# Side-chain edits in an antibody Fv against a MaoC-like domain protein

The starting design is an antibody Fv modelled against a loop-rich surface of a MaoC-like domain-containing protein from Actinomycetota.

Target: MSRRTFDSVSVGDTFGPTEVAVERETLVAYANASGDQNPIHQDEAFAKSVGLPDVIAHGMWTMGATSSVLVEWVGDPGAVLDIGTRFTKPVVVPVDGSAVTVTGVVKSADEETRSVLVDLTTVCGEDKVLGRCQARVALA

Starting design: VH: QVQLVQSGAEVKKPGASVKVSCKASGYTFGYYQTHWVRQAPGQGLEWMGYIFVVWSDIKYNEKFKGKATMTSDTSASTAYMELSSLRSDDTAVYYCARSNDDSMEFDYWGQGTTVTVSS VL: DIVMTQSPSTLSASVGDRVTITCKASQSVNKYVAWYQQKPGKAPKLLISDASKLQSGVPSRFSGSGSGTEFTLTISSLQPDDFATYFCQQNYTQSPTFGQGTKLEIK

This is the structural model for those sequences.
Amino acid sequence: MSRRTFDSVSVGDTFGPTEVAVERETLVAYANASGDQNPIHQDEAFAKSVGLPDVIAHGMWTMGATSSVLVEWVGDPGAVLDIGTRFTKPVVVPVDGSAVTVTGVVKSADEETRSVLVDLTTVCGEDKVLGRCQARVALA
Amino acid sequence: QVQLVQSGAEVKKPGASVKVSCKASGYTFGYYQTHWVRQAPGQGLEWMGYIFVVWSDIKYNEKFKGKATMTSDTSASTAYMELSSLRSDDTAVYYCARSNDDSMEFDYWGQGTTVTVSS
Amino acid sequence: DIVMTQSPSTLSASVGDRVTITCKASQSVNKYVAWYQQKPGKAPKLLISDASKLQSGVPSRFSGSGSGTEFTLTISSLQPDDFATYFCQQNYTQSPTFGQGTKLEIK
């Protein structure tokens, strides 16, 4: 894999939309791998008892899905210097499954470091599920 | 219709406590942050903290830690703020407000609750 | 905490005037500034988000600009309904702070 070159990118460039599916089995696998067994992610009856419409994805799963789209664009997971966001609306995962859709925009470029700032937009349906999601990316 | 309706005005003596309620309607309460903002007489706005039920997240402005306690009843779509050990300088209007979808800006506000602390 | 400093503290103006209110942040807040209008006895009303994005239902005579540390709210032709107190707010951090307010009074 080769990292996307700095000279190939301009401020205002976009990538996506890219869909990342999430199903009930996805949440079970994430809970097992992460150790986060909070029942709001797996137990529909419990999630509804606390006022949610259904089970929800882990916030960090949503971050992972978003960063995977960025990594695909840049071509090298080691290129992501930092990524930050605020969790906003949850990703609700009904029995039929759900998905998030990720779009990126290059907001600025730093010639000295050969890095770019990328704004990432992650939605589930019409709901924005990550707020102010931004990454700094080192390009080749 | 998004709406936040607060409990009525309160008059308290120093040393007492008060619990203000904020009932939300027209949206899924736990999916938004509910913030508390105070305004002392003739003064500006001061953020006190928020509760964000879906993420089990409560954050206080450090100035109000120990003074304010924020709770909620999700089944009633209601946020609460309790002020303890009231002093005269706690006299203010206390607003609840909902944050915007993707930032900590307040798109809907309650009508405010006047708390007066006097002997 | 990020300090938001508004100027002027009080502004006297006439109907039809163009008015500008300035807000300075103690450090960069990117574009993450909101503007609120508050009338006596009422809750604040959100006018502008992200420095320049006008909220639905807000008259087009209101505009905002700025980034980094300096921000402005402009009313292009002042109307009687616009006499109120205006607050800027940074929402760049998870500890938002307000400016001290600008009271816009009729001359």

All structures and binding outcomes here are computed, not measured. Numbering is sequential along each chain, and antibody residues are labelled heavy or light.

Heavy Tyr31 and Val54 rest against target Leu52 and Pro90, while heavy Trp55 lies on target Gly59, Phe87 and Pro90. Heavy Asp101 and Asp102 form salt bridges with target Lys89 and Lys128, respectively, and the light chain meets target Arg86 and Arg132. Each variant is built on and compared with the best design so far, called the template.

## 1. Heavy Val54Met and Trp55Phe

The predicted effect of heavy Val54Met with Trp55Phe is unfavorable for binding. In the template, both CDR-H2 residues touch target Pro90, and the tryptophan hydrogen-bonds to the backbone of target Thr88. Phenylalanine has no side-chain donor, which may matter, but the variant cannot be placed reliably and neither edit is isolated.

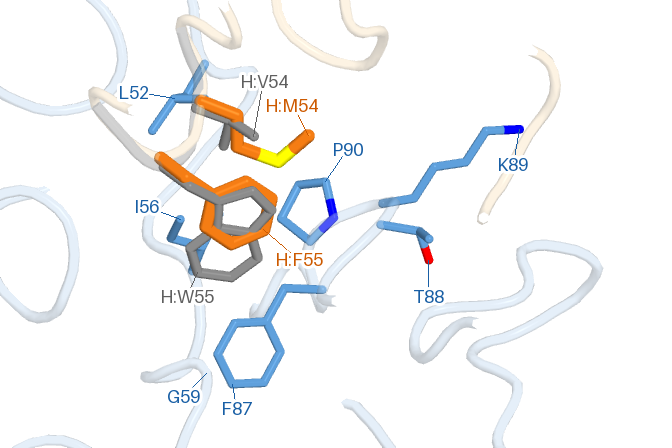
Heavy Val54Met and Trp55Phe are overlaid on the template pose near target Phe87, Thr88 and Pro90, with old side chains gray, new ones orange and target residues blue. In every panel, a dashed line is a polar contact in that particular model; the description keeps to bonds found in a majority of the models.

## 2. Heavy Asp102Thr and light Tyr92Ile

Introducing heavy Asp102Thr and light Tyr92Ile is expected to lower binding. The CDR-H3 aspartate pairs with target Lys128, and the CDR-L3 tyrosine makes a backbone hydrogen bond to target Arg86. Losing the negative charge is a plausible cost, although the new contacts are uncertain and either edit could be responsible.

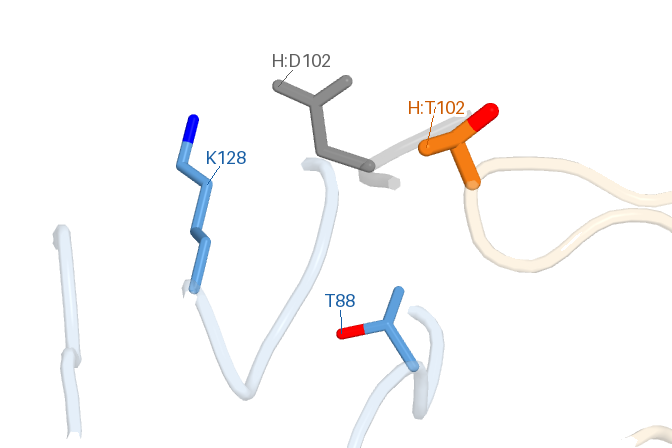
Heavy Asp102Thr is shown with target Thr88 and Lys128.

## 3. Light Tyr32Trp and Thr93Tyr

The variant with light Tyr32Trp and Thr93Tyr is modelled to bind less tightly than the template. Light Tyr32 in CDR-L1 lies against target Arg132, while light Thr93 in CDR-L3 only grazes target Arg86. Larger side chains may crowd these arginines, but no dependable pose confirms this.

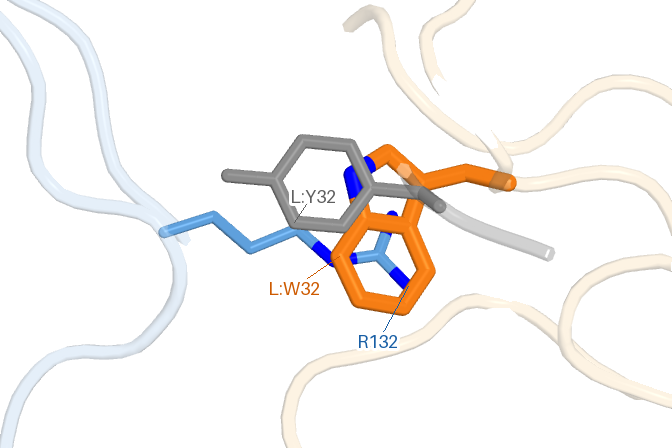
Light Tyr32Trp is shown beside target Arg132.

## 4. Heavy Tyr31Leu

Heavy Tyr31Leu against the template gives a large predicted binding advantage to the template. The CDR-H1 tyrosine spans target Leu52, Pro53 and Pro90. The leucine's placement is unresolved, but the result suggests that hydrophobicity alone cannot replace a broad, flat ring against these prolines.

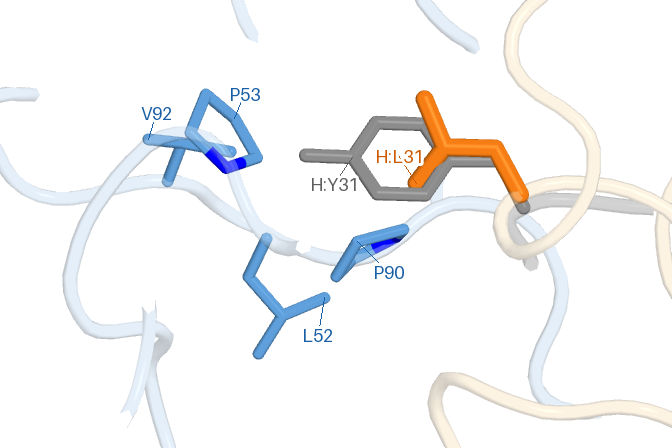
Heavy Tyr31Leu is overlaid on the template pose with target Leu52, Pro53 and Pro90.

## 5. Light Thr93Trp

For light Thr93Trp, the prediction is sharply reduced binding. The threonine makes only marginal contact with target Arg86, so little direct interaction is at stake. The bulky indole may not fit this part of CDR-L3, although the modelled complex is too uncertain to show a clash.

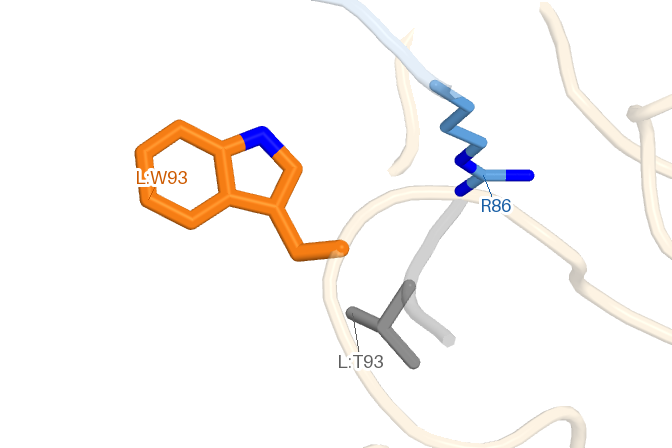
Light Thr93Trp is overlaid on the template pose beside target Arg86.

## 6. Heavy Gly30Ile and light Gln94Glu

Computed affinity with heavy Gly30Ile and light Gln94Glu shows a large improvement, and this variant becomes the template. Heavy Gly30 in CDR-H1 has no stable contact, whereas isoleucine packs against target Leu52. Neighboring heavy Tyr31 loses its contact with target Pro53. Light residue 94 in CDR-L3 only brushes target Arg86 before and after. Added nonpolar packing is a plausible explanation, but an acid near the arginine may also help, and the two edits are not separated.

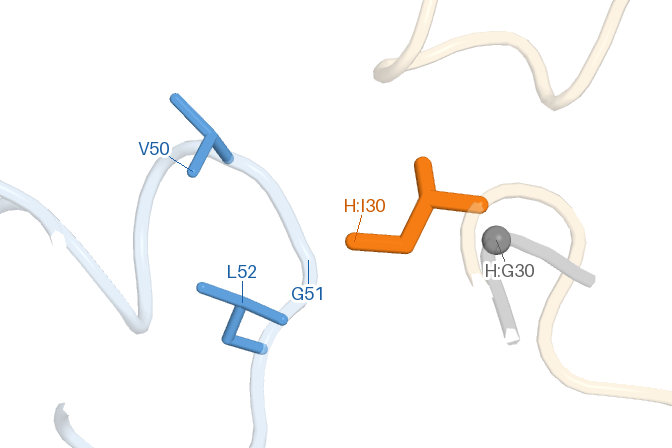
Heavy Gly30Ile is shown with target Val50, Gly51 and Leu52.

## 7. Heavy Ile30Leu and Tyr31Asp

The predicted effect of heavy Ile30Leu with Tyr31Asp is strongly unfavorable for binding. The template's isoleucine contacts target Leu52, and its tyrosine contacts target Pro90. The variant has no trustworthy pose. Aspartate would put a charge beside a nonpolar patch and, like leucine in variant 4, removes the ring, though altered branching at heavy position 30 may contribute.

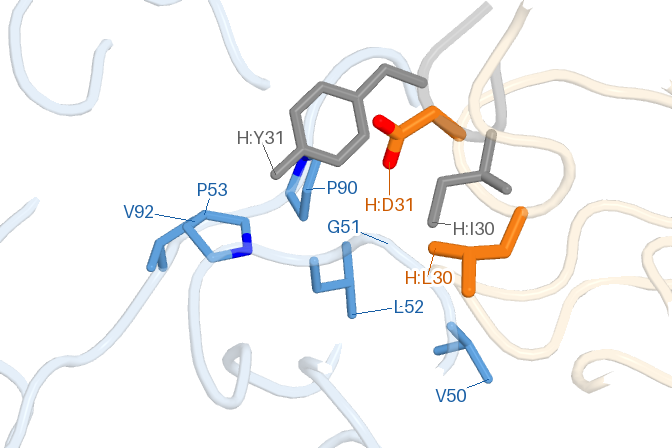
Heavy Ile30Leu and Tyr31Asp are shown with target Leu52, Pro53 and Pro90.

## 8. Heavy Trp55Thr and Ser103Tyr

Introducing heavy Trp55Thr and Ser103Tyr is expected to lower binding greatly. Threonine is probably too small to cover target Gly59, Phe87 and Pro90 as tryptophan does. Tyrosine also adds bulk in CDR-H3, where serine only skims target Arg86 and Arg132. The new arrangement is undetermined, and the loss cannot be assigned to one edit.

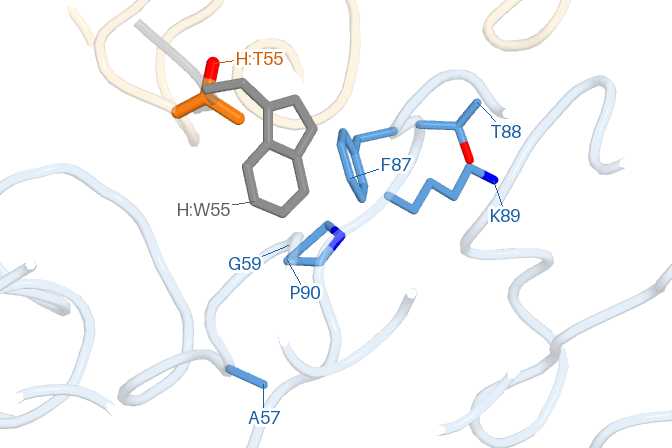
Heavy Trp55Thr is shown with target Gly59, Phe87, Thr88 and Pro90.

## 9. Heavy Ser103Thr

The heavy Ser103Thr variant is modelled to bind about as tightly as the template, which is retained. Both small hydroxyl residues make only glancing contact with target Arg86 and Arg132, so the added methyl group appears to contribute little.

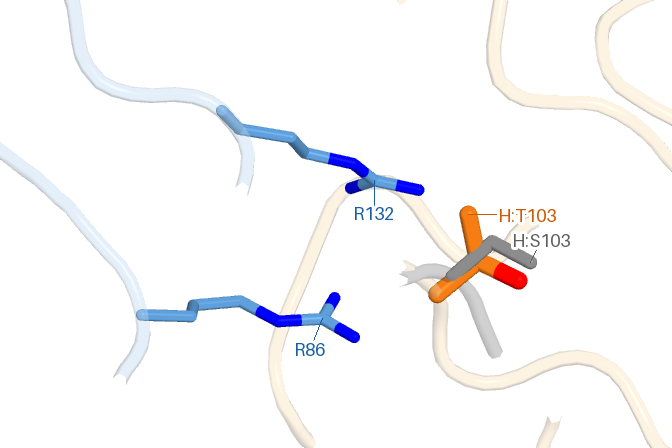
Heavy Ser103Thr is shown with target Arg86 and Arg132.

## 10. Heavy Val54Trp and Trp55Ile

Comparing heavy Val54Trp and Trp55Ile with the template, predicted binding strongly favors the template. The new tryptophan reaches target Ile56, Phe87, Lys89 and Pro90, where valine touches only Pro90. However, heavy Ile55 keeps only target Phe87 and lacks the hydrogen bond to the target Thr88 backbone. Heavy Tyr32 also loses its hydrogen bond to target Lys89, and heavy Phe52 its packing against target Thr88. An indole one position earlier apparently cannot do the same job.

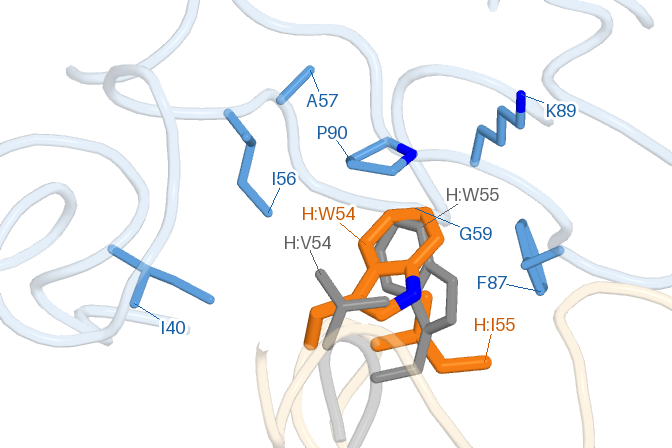
Heavy Val54Trp and Trp55Ile are shown with target Ile56, Phe87, Lys89 and Pro90.

## 11. Heavy Ser103Gln

For heavy Ser103Gln, the prediction is enhanced binding, and the edit is carried forward. Where serine scarcely reaches the target, glutamine packs against target Thr88 and makes a backbone hydrogen bond to target Arg86. Adjacent heavy Met104 gains contact with target Arg132. Since threonine makes no appreciable difference, the longer reach of this polar side chain probably matters.

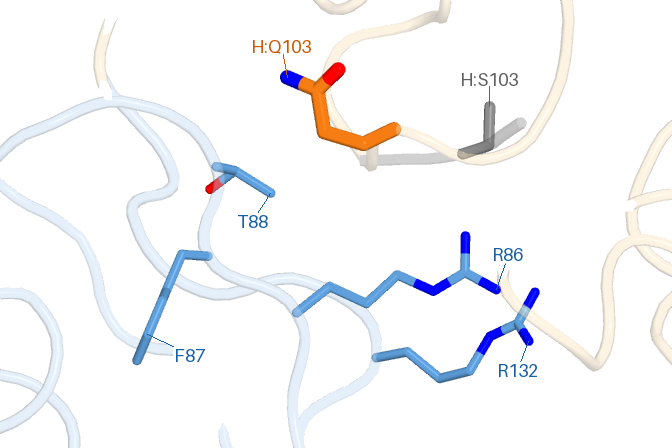
Heavy Ser103Gln is shown with target Arg86, Thr88 and Arg132.

## 12. Heavy Gln103Thr and Met104Phe

Computed affinity with heavy Gln103Thr and Met104Phe shows a steep decline from the template. Threonine gives up the glutamine's hydrogen bond and packing, and phenylalanine contacts only target Arg86, where methionine also reaches target Arg132. Contacts shift elsewhere too: heavy Tyr31 gains target Leu52, but heavy Val54 leaves target Pro90, and heavy Asp102 trades its salt bridge for packing against target Thr88. Removing glutamine probably explains part of the decline, given variants 9 and 11.

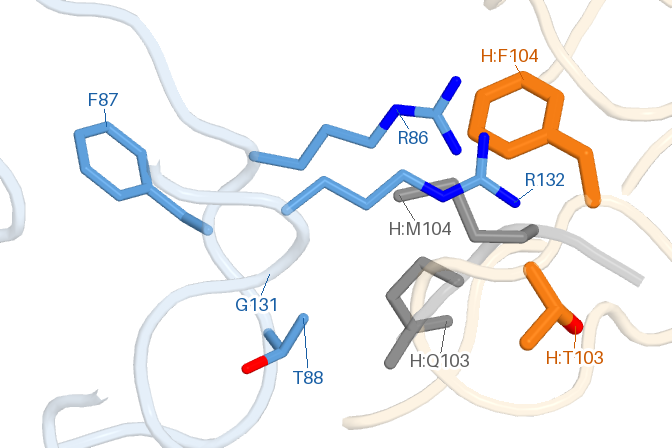
Heavy Gln103Thr and Met104Phe are shown with target Arg86, Thr88 and Arg132.

## 13. Heavy Ser99Leu and Met104Phe

The predicted effect of heavy Ser99Leu with Met104Phe is favorable for binding, and both CDR-H3 edits enter the template. Phenylalanine keeps the methionine's contacts with target Arg86 and Arg132 and adds target Thr88 and Gly131. Leucine just reaches target Arg86, where serine has no persistent contact.

The loop's other contacts rearrange. Heavy Gln103 leaves target Arg86 and Thr88 for a backbone hydrogen bond to target Arg132, heavy Asp101 gains target Thr88, and heavy Asp102 loses its salt bridge. An aromatic ring suits packing against arginines, but the contrast with variant 12 suggests that any benefit depends on heavy residues 99 and 103.

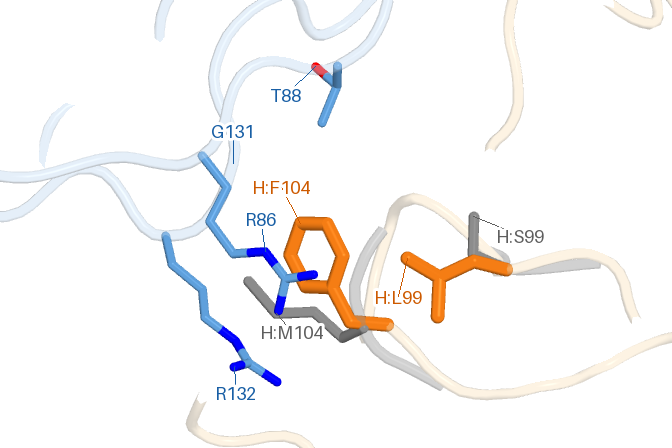
Heavy Ser99Leu and Met104Phe are shown with target Arg86, Thr88, Gly131 and Arg132.

## 14. Heavy Asp57Ser

Introducing heavy Asp57Ser is expected to leave binding essentially intact, and the template stays unchanged. Neither residue at this CDR-H2 position holds a contact with the target, consistent with the charge being dispensable.

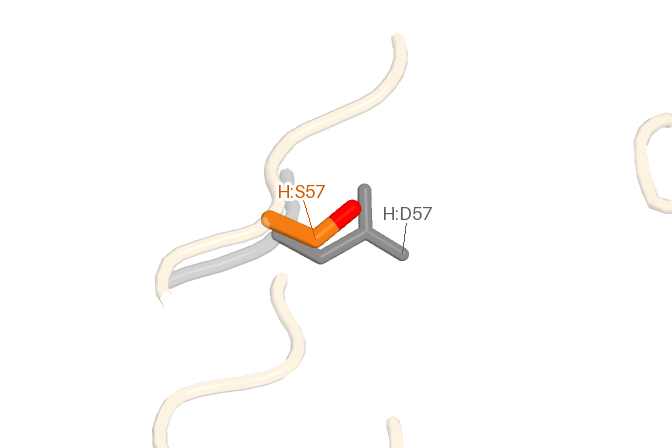
Heavy Asp57Ser is shown with no target residue close enough to draw.

## 15. Light Tyr32Phe

The light Tyr32Phe variant is modelled to bind about as tightly as the template and is not carried forward. Either ring rests against target Arg132, suggesting that the hydroxyl adds little to this contact.

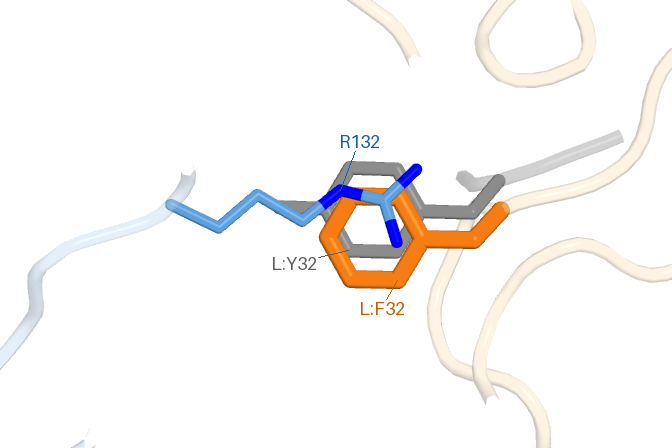
Light Tyr32Phe is shown beside target Arg132.

## 16. Heavy Tyr32Phe and Gln33Val

Heavy Tyr32Phe with Gln33Val roughly ties the template in predicted binding, so the template stands. In CDR-H1, the tyrosine's hydrogen bond to target Lys89 gives way to phenylalanine packing against the same lysine. Valine loses the glutamine's faint contact with target Arg86. The packing may offset the lost bond, though compensation between the edits is also possible.

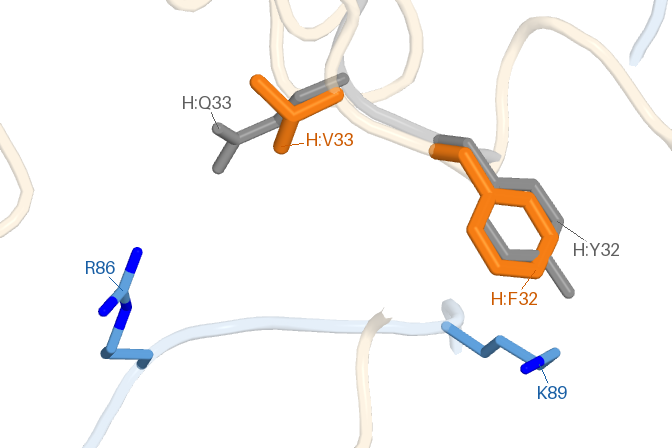
Heavy Tyr32Phe and Gln33Val are shown with target Arg86 and Lys89.

## The final design

Variant 13 is the best overall, with a confidently modelled interface and far better predicted binding than the starting design. It carries heavy Gly30Ile, Ser99Leu, Ser103Gln and Met104Phe, together with light Gln94Glu.

Final design: VH: QVQLVQSGAEVKKPGASVKVSCKASGYTFIYYQTHWVRQAPGQGLEWMGYIFVVWSDIKYNEKFKGKATMTSDTSASTAYMELSSLRSDDTAVYYCARLNDDQFEFDYWGQGTTVTVSS VL: DIVMTQSPSTLSASVGDRVTITCKASQSVNKYVAWYQQKPGKAPKLLISDASKLQSGVPSRFSGSGSGTEFTLTISSLQPDDFATYFCQQNYTESPTFGQGTKLEIK

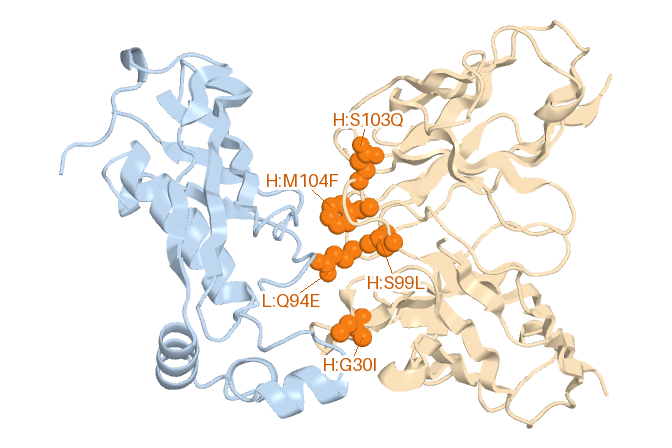
The final complex shows the target in pale blue and the antibody in pale orange, with side chains that differ from the start as orange spheres.

## What this target wants from a binder

The predictions favor nonpolar and aromatic cover over target Leu52, Phe87 and Pro90, supplied by heavy Ile30, Tyr31, Phe52, Val54 and Trp55. The tryptophan also hydrogen-bonds to the target Thr88 backbone. Every variant replacing it fares worse, although each carries a second edit.

Around target Arg86 and Arg132, they favor glutamine at heavy position 103, with heavy Phe104 and Leu99 as an accompanying pair. Tyrosine or phenylalanine serves at light position 32, and light Asn91 supplies hydrogen bonds to both arginines. Heavy Asp101 provides an acidic partner for target Lys89, whereas the best design does without the salt bridge to target Lys128.

The predictions argue against removing the ring at heavy position 31, moving the tryptophan from heavy position 55 to 54, pairing heavy Phe104 with Thr103, or placing a large aromatic side chain at light position 93.